# Shaping a minibinder for HypA

The target is hydrogenase maturation factor HypA from an unclassified Spirochaetota bacterium, possibly just one domain of it. Its binding site is a largely helical surface where hydrophobic side chains lie beside charged ones.

Target sequence: MMRVFQPDRQFTEFTMHELSLAMSVREIVEDAAKQNGAKKVNEVNIIVGEFSSVSSDALEFAMDVAKKGSVFEEAKINIKTTKTILLCSQCNQETAMKDYIFKCGACESASVKIVSGDRMYVDSIDIEN

Starting binder, 75 residues: EEVELLDGEYIIKEKKGEAYFMFEFKKGEKIFAVAVYVKNPKKGEIDEVFWKDKEEKDEEVEKKAEEYVKEFLSQ

The two are predicted to dock like this:
């Protein structure tokens, strides 16, 4: 979750959820490893969309600690970011969102919807059986 | 310069398993992100400390993080 700064608030308005998110990712990896009979997980590949509200840098750090004590404790954590793609209903073009502006990159219409790049997910794991 | 806690989060696995802590501290103009792993919370011993920027460790920040963890675990 992105942090929202409110100048008149105490710093306690900072809400950390990167550890909780990393633990959710850990559960997904552990479940996938179990379902596939993995003895060891060598790599965990995570995709973070630009519009997912997830900081990839913060998630990477959180995953380094969250993997301790797990089947993937020694795994390499790979995080790849992806562009947010908008589909315009006026001109039917797909364009990458720039600067978090919800407008078509081709015709500047505001009649757009997100078609990809708004989620974070575990893309794959590399295992040993 | 005084070490100020900006934010913190913890997770303790069920059945008194491992504990995981993440902190953000401010000391002067610098921000430090520190994580702490505790394998056995009942012993109250810290097993590993992680720094987001390994080249910018700070002994006073580490001590403060350890104090927060130990105080939390003693409750």
């Amino acid at each position: 979750m992105m942090r929202v700064f409110q100048p008149d608030r105490q710093f306690t308005e900072f809400t950390m959820h990167e550890l909780s998110l990393a633990m959710s990712v850990r559960e997904i990896v552990e479940d996938a490893a179990k379902q596939n009979g993995a003895k060891k997980v060598n790599e965990v590949n995570i995709i973070v969309g630009e519009f997912s509200s997830v900081s990839s840098d913060a998630l990477e750090f959180a995953m380094d600690v969250a993997k301790k004590g797990s089947v993937f404790e020694e795994a390499k954590i790979n995080i790849k970011t992806t562009k947010t793609i908008l589909l315009c209903s006026q001109c039917n073009q797909e364009t990458a969102m720039k600067d978090y502006i919800f407008k078509c990159g081709a015709c500047e219409s505001a009649s757009v919807k997100i078609v990809s790049g708004d989620r974070m997910y575990v893309d794959s794991i590399d295992i040993e059986n | 310069e005084e070490v100020e806690l900006l934010d913190g989060e913890y997770i303790i696995k069920e059945k008194k398993g491992e504990a995981y802590f993440m902190f953000e501290f401010k000391k002067g103009e610098k921000i430090f992100a520190v994580a702490v792993y505790v394998k056995n919370p009942k012993k109250g011993e810290i097993d590993e400390v992680f720094w987001k920027d390994k080249e910018e460790k700070d002994e006073e920040v580490e001590k403060k993080a350890e104090e927060y963890v130990k105080e939390f675990l003693s409750q």

The binder faces this site with its β-strands. Each round makes changes to the best binder so far, the incumbent. All structures and binding effects here come from prediction, not measurement.

## Round 1

Q: How do Glu9Asp and Ala35Leu affect predicted affinity?

A: It falls sharply, and no reliable pose emerges. In the incumbent, Glu9 hydrogen-bonds to target Ser20 and the backbone of Leu19 and Ser20, while Ala35 rests against target Phe61 and Val65. Aspartate may fall short, leucine may crowd the helix, or both.

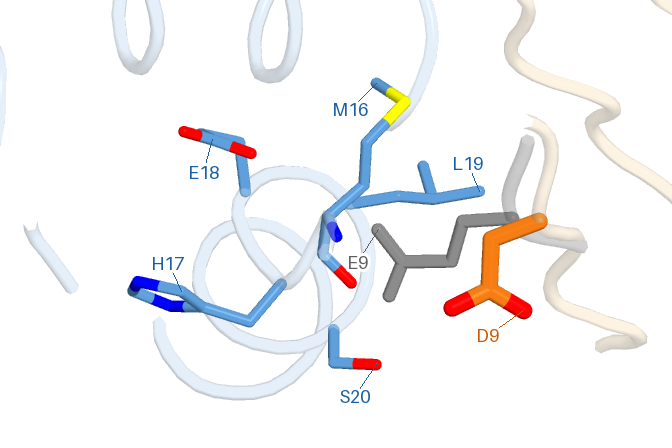
Glu9Asp overlaid on the earlier pose near target Leu19 and Ser20, with the old side chain gray, the new orange and target residues blue. These views use one predicted model apiece and draw its polar contacts as dashes; the text follows the consensus of the predictions, so the two can differ.

## Round 2

Q: What is the expected outcome of Tyr10Leu and Ala35Tyr?

A: Binding is likely much impaired, again without a dependable pose. Binder Tyr10 only grazes target Leu19, so suspicion falls on the large ring replacing alanine against target Phe61 and Val65.

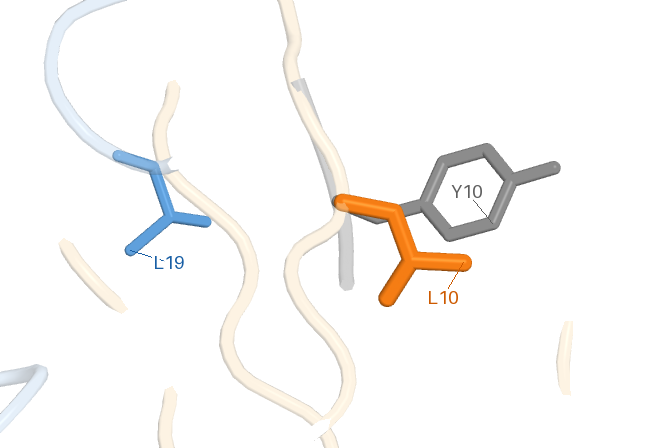
Tyr10Leu overlaid on the earlier pose, with target Leu19.

## Round 3

Q: Is Tyr20Lys with Phe21Gln a predicted upgrade?

A: No, a large downgrade, with no trustworthy pose. Binder Tyr20 covers target Leu19, Met23, Val65 and Ala66, and hydrogen-bonds to Arg26 and the Lys68 backbone. Lysine would replace that ring with a positive charge near positive neighbors. Binder Phe21 hardly meets the target, but could support the fold.

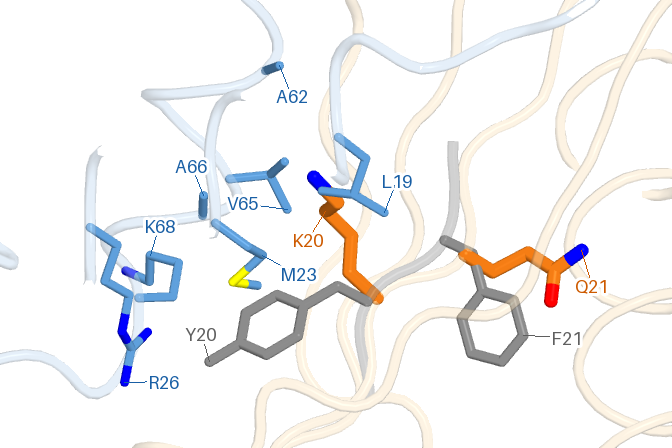
Tyr20Lys and Phe21Gln overlaid on the earlier pose, with target Met23, Arg26, Val65 and Lys68.

## Round 4

Q: Is the Glu18Asp, Ile31Thr variant predicted to bind more strongly?

A: Yes, and it becomes the incumbent. Binder position 18 skims target Lys68 and Gly69 before and after, while position 31 has no lasting target contact. The contacts leave this gain unexplained.

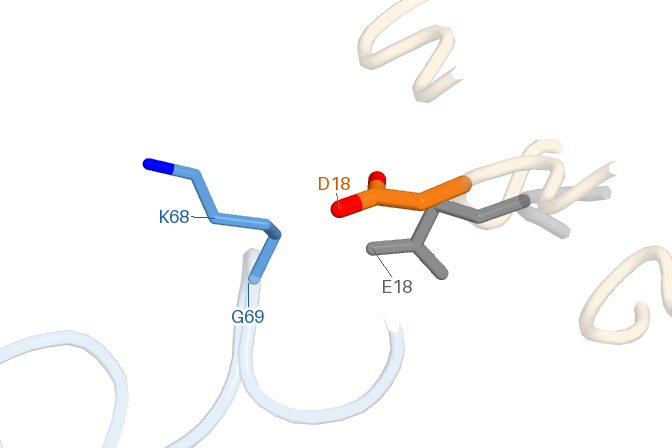
Glu18Asp with target Lys68 and Gly69.

## Round 5

Q: Is Glu9Gln with Tyr20Phe an expected upgrade or downgrade?

A: A large downgrade. Gln9 hydrogen-bonds to target His17, abandoning Ser20 and the nearby backbone. Phe20 retains most of its packing but lacks the hydroxyl that bonds to the target. Glutamate's carboxylate probably suits the backbone NH groups at the helix's start better than an amide does, though either loss could contribute.

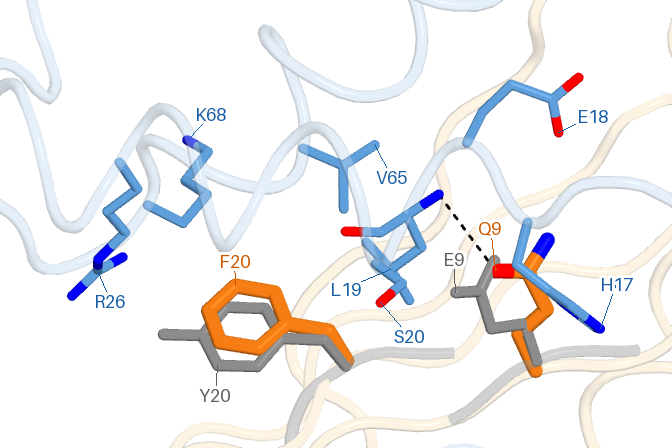
Glu9Gln and Tyr20Phe, the old binder overlaid on the new pose, with target His17, Ser20 and Arg26.

## Round 6

Q: How does modelled binding shift, if at all, with Phe50Met?

A: It shifts upward, and Met50 joins the incumbent. Both side chains lie against target Val65 and Lys68, and flexible methionine may fit there more comfortably than a rigid ring. Elsewhere, binder Glu24 gains contact with target Phe14, while binder Ala33 loses its packing against target Phe61.

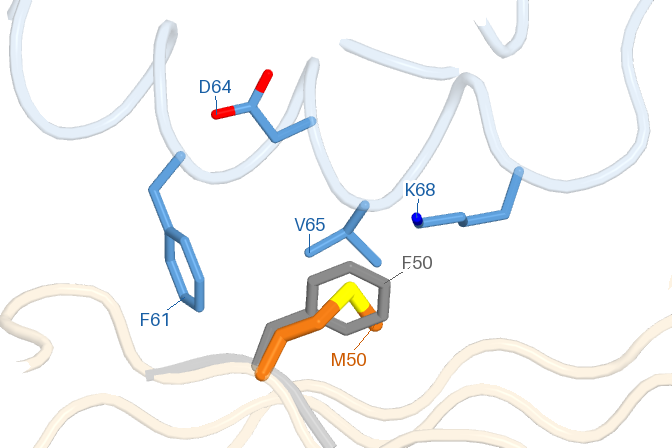
Phe50Met, the old binder overlaid on the new pose, with target Val65 and Lys68.

## Round 7

Q: What do Tyr37Lys and Met50Phe do to computed affinity?

A: It drops steeply. Tyr37 packs against target Lys68, whereas Lys37 makes no stable contact, perhaps repelled by the like charge. Phe50 adds contact with target Phe61 but undoes the previous gain. The pose moves, and binder Tyr20 loses its bond to target Arg26.

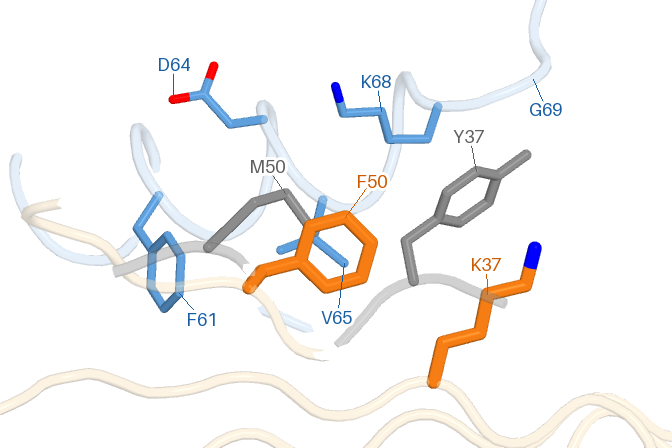
Tyr37Lys and Met50Phe with target Phe61, Val65 and Lys68.

## Round 8

Q: How is Trp51Phe expected to compare with the incumbent?

A: Likely comparable, so the incumbent stays. Either ring only brushes target Phe61. Although the pose moves, this peripheral position seems to tolerate the smaller aromatic.

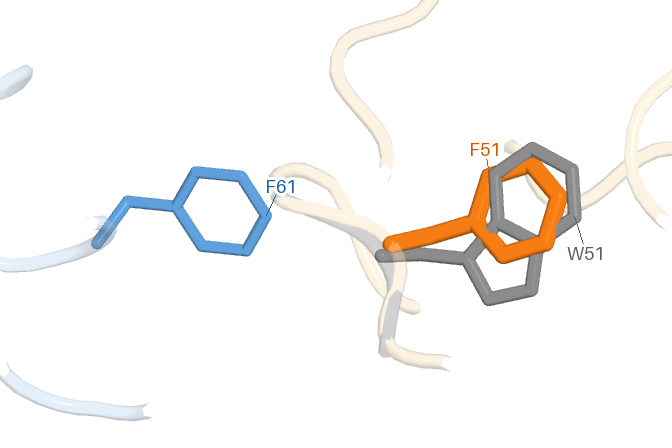
Trp51Phe with target Phe61.

## Round 9

Q: Is Ala33Ser with Ala35Ser a predicted upgrade?

A: No, a downgrade. Position 33 still grazes target Phe61, and Ser35 still sits against target Phe61 and Val65. A plausible cost is burying a hydroxyl on a hydrophobic surface with no hydrogen-bond partner.

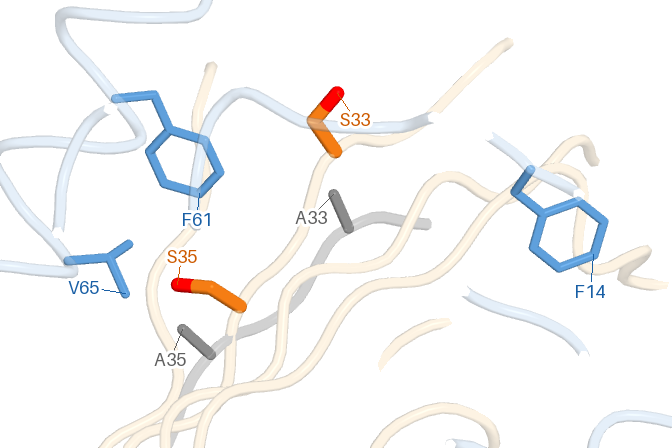
Ala33Ser and Ala35Ser with target Phe61 and Val65.

## Round 10

Q: Is the Tyr37Gln variant a stronger binder in the model?

A: No, it is far weaker. Glutamine loses the packing against target Lys68, and binder Tyr20 loses its bonds to target Arg26 and the Lys68 backbone. Since glutamine is neutral, repulsion cannot be the whole story at position 37. The ring itself seems to matter, probably as a platform for lysine's long side chain.

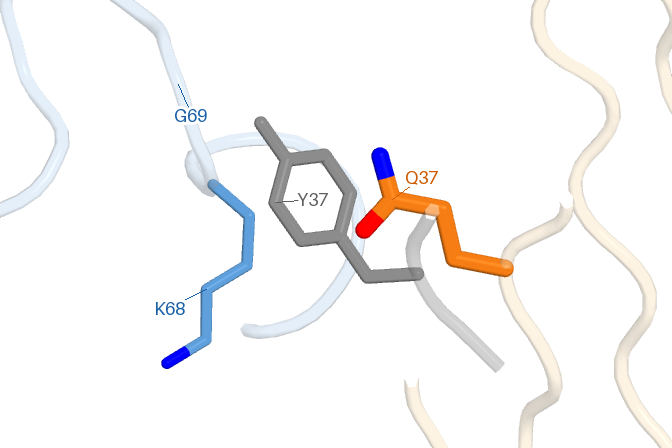
Tyr37Gln with target Lys68 and Gly69.

## Round 11

Q: For predicted binding, is Leu5Glu with Lys52Tyr an upgrade or a downgrade?

A: A steep downgrade. Position 5 has no persistent target contact either way, and Tyr52 meets target Asp57 and Phe61 just as lysine does. The pose moves, and binder Glu9 loses its bond to the target's Ser20 backbone. Removing a positive charge near Asp57 may hurt, but glutamate could also unsettle the binder's first strand.

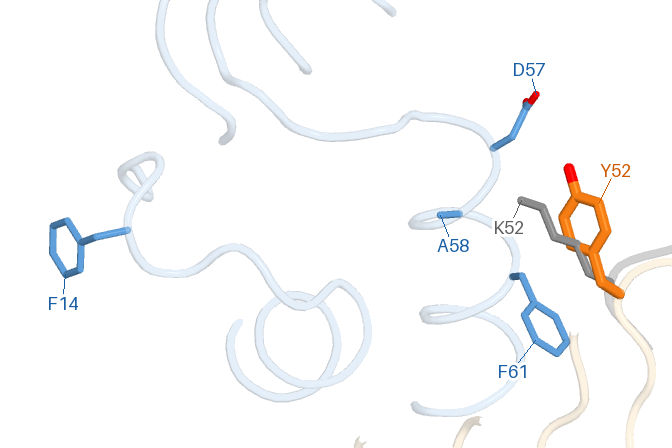
Lys52Tyr with target Asp57 and Phe61.

## Round 12

Q: Can you tell me how computed binding shifts with Tyr20Phe and Ala35Gly?

A: It stays about level, and neither change is kept. Phe20 gives up its hydrogen bonds but still covers target Leu19, Met23, Val65 and Lys68, adding Ala66. Gly35 scarcely reaches target Phe61 and Val65, while binder Met22 and Ala33 gain packing there. Unless the changes offset each other, the hydroxyl is dispensable, which points toward Glu9Gln in round 5.

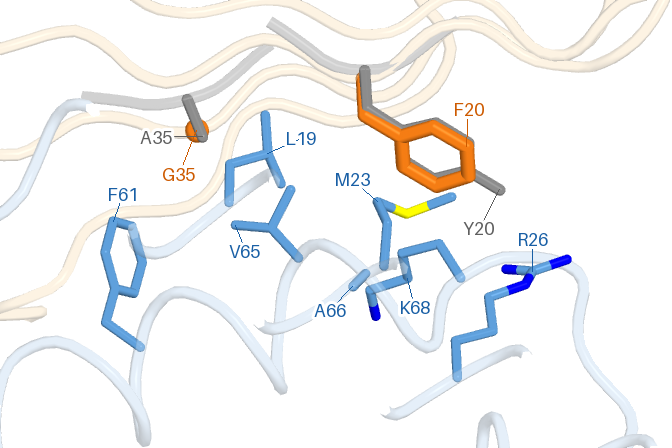
Tyr20Phe and Ala35Gly with target Met23, Arg26, Phe61 and Val65.

## Round 13

Q: What effect do Tyr10Asn and Phe23His have on predicted affinity?

A: It increases, and both enter the incumbent. Tyr10's packing against target Arg3 disappears, as does Phe23's faint contact with target Met16. The pose moves, letting binder Glu9 bond to the target's Glu18 backbone and binder Met22 pack against that residue. The benefit may be this indirect reseating, and neither change can claim it alone.

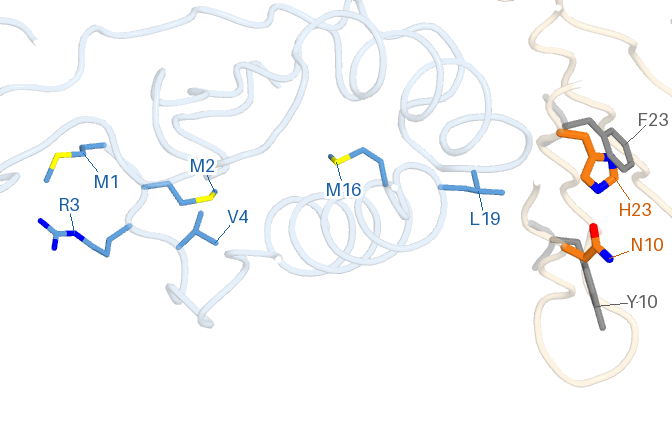
Tyr10Asn and Phe23His with target Arg3 and Met16.

## Round 14

Q: What outcome is expected from Met50Phe and Trp51Phe?

A: Binding is likely impaired. Phe50 adds target Phe61 to its contacts with Val65 and Lys68, while position 51 stays marginal. Given rounds 6 and 8, losing methionine is the likelier cause. More contact need not mean a better fit.

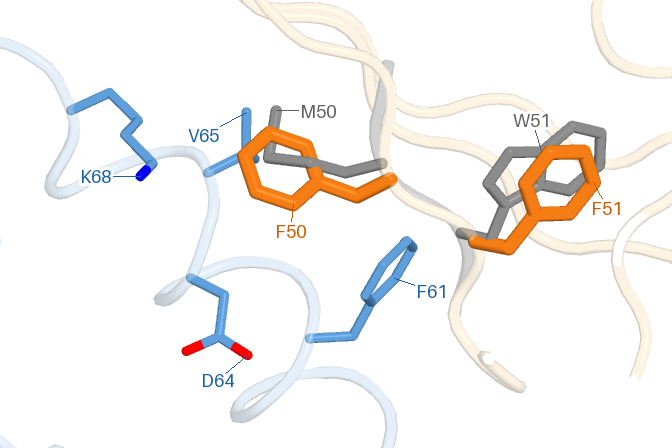
Met50Phe and Trp51Phe with target Phe61, Val65 and Lys68.

## Round 15

Q: Is Lys13Arg with Tyr37Glu an upgrade in the model?

A: No, a downgrade. Arg13 keeps a positive charge near target Arg26 but loses lysine's packing against it. Glu37, despite its complementary charge, forms no lasting contact with target Lys68. The pose moves and binder Tyr20 loses its hydrogen bonds, echoing round 10.

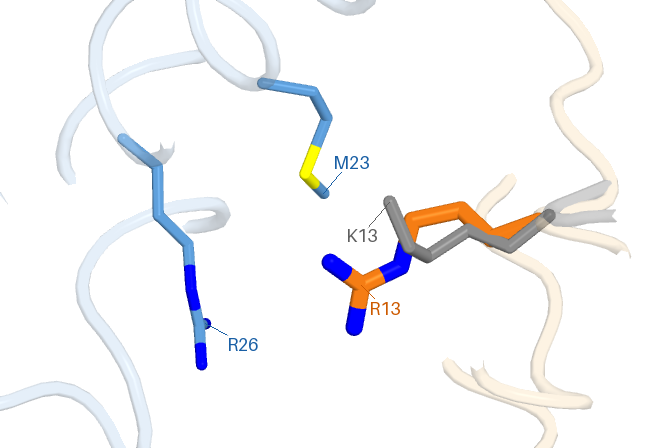
Lys13Arg, the old binder overlaid on the new pose, with target Met23 and Arg26.

## Round 16

Q: Is the Met22Leu, Trp51Met variant predicted to be stronger?

A: No, much weaker. Binder Met22 spans target Glu18, Leu19, Phe61 and Ala62, whereas leucine reaches only Leu19 and Phe61. A shorter, branched side chain may fill this space poorly. Position 51 still only brushes target Phe61, though losing its ring could affect the fold.

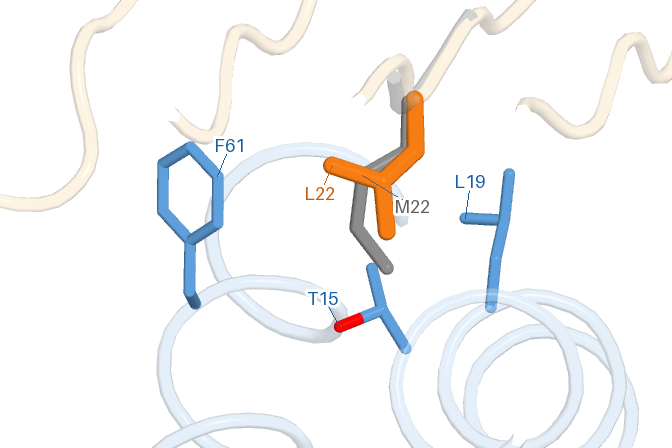
Met22Leu, the old binder overlaid on the new pose, with target Leu19 and Phe61.

## What this target wants

The best design is the round 13 incumbent, carrying Tyr10Asn, Glu18Asp, Phe23His, Ile31Thr and Phe50Met. It is predicted to bind far better than the start, with a confidently modelled interface.

Final sequence: EEVELLDGENIIKEKKGDAYFMHEFKKGEKTFAVAVYVKNPKKGEIDEVMWKDKEEKDEEVEKKAEEYVKEFLSQ

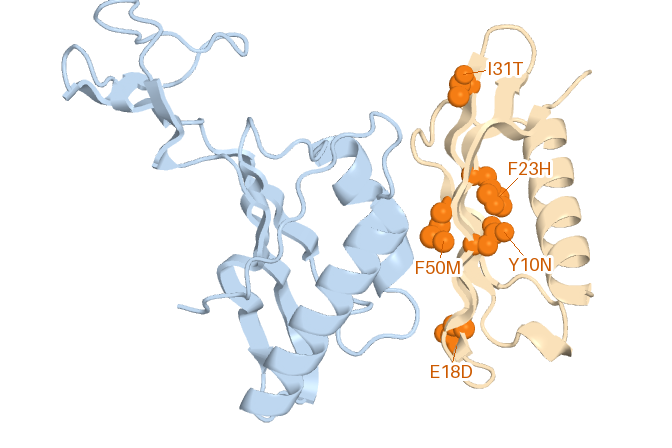
The final complex, target pale blue and binder pale orange, with side chains differing from the start as orange spheres.

The predictions favor a snug hydrophobic center: methionine at binder position 22 against target Leu19 and Phe61, a small residue at 35 facing target Phe61 and Val65, and methionine at 50 over target Val65 and Lys68. They also favor an aromatic ring at binder position 20, over target Met23 and Val65, and tyrosine at 37 against target Lys68, which forms a salt bridge with the untested binder Glu48. Glutamate at binder position 9 appears to anchor the helix start around target Ser20.

They argue against polar or charged replacements for Tyr37 and a return to phenylalanine at 50. On the less certain evidence of paired changes, they also disfavor bulk or a hydroxyl at 35, lysine at 20, leucine at 22, tyrosine at 52, and shortening or neutralizing Glu9.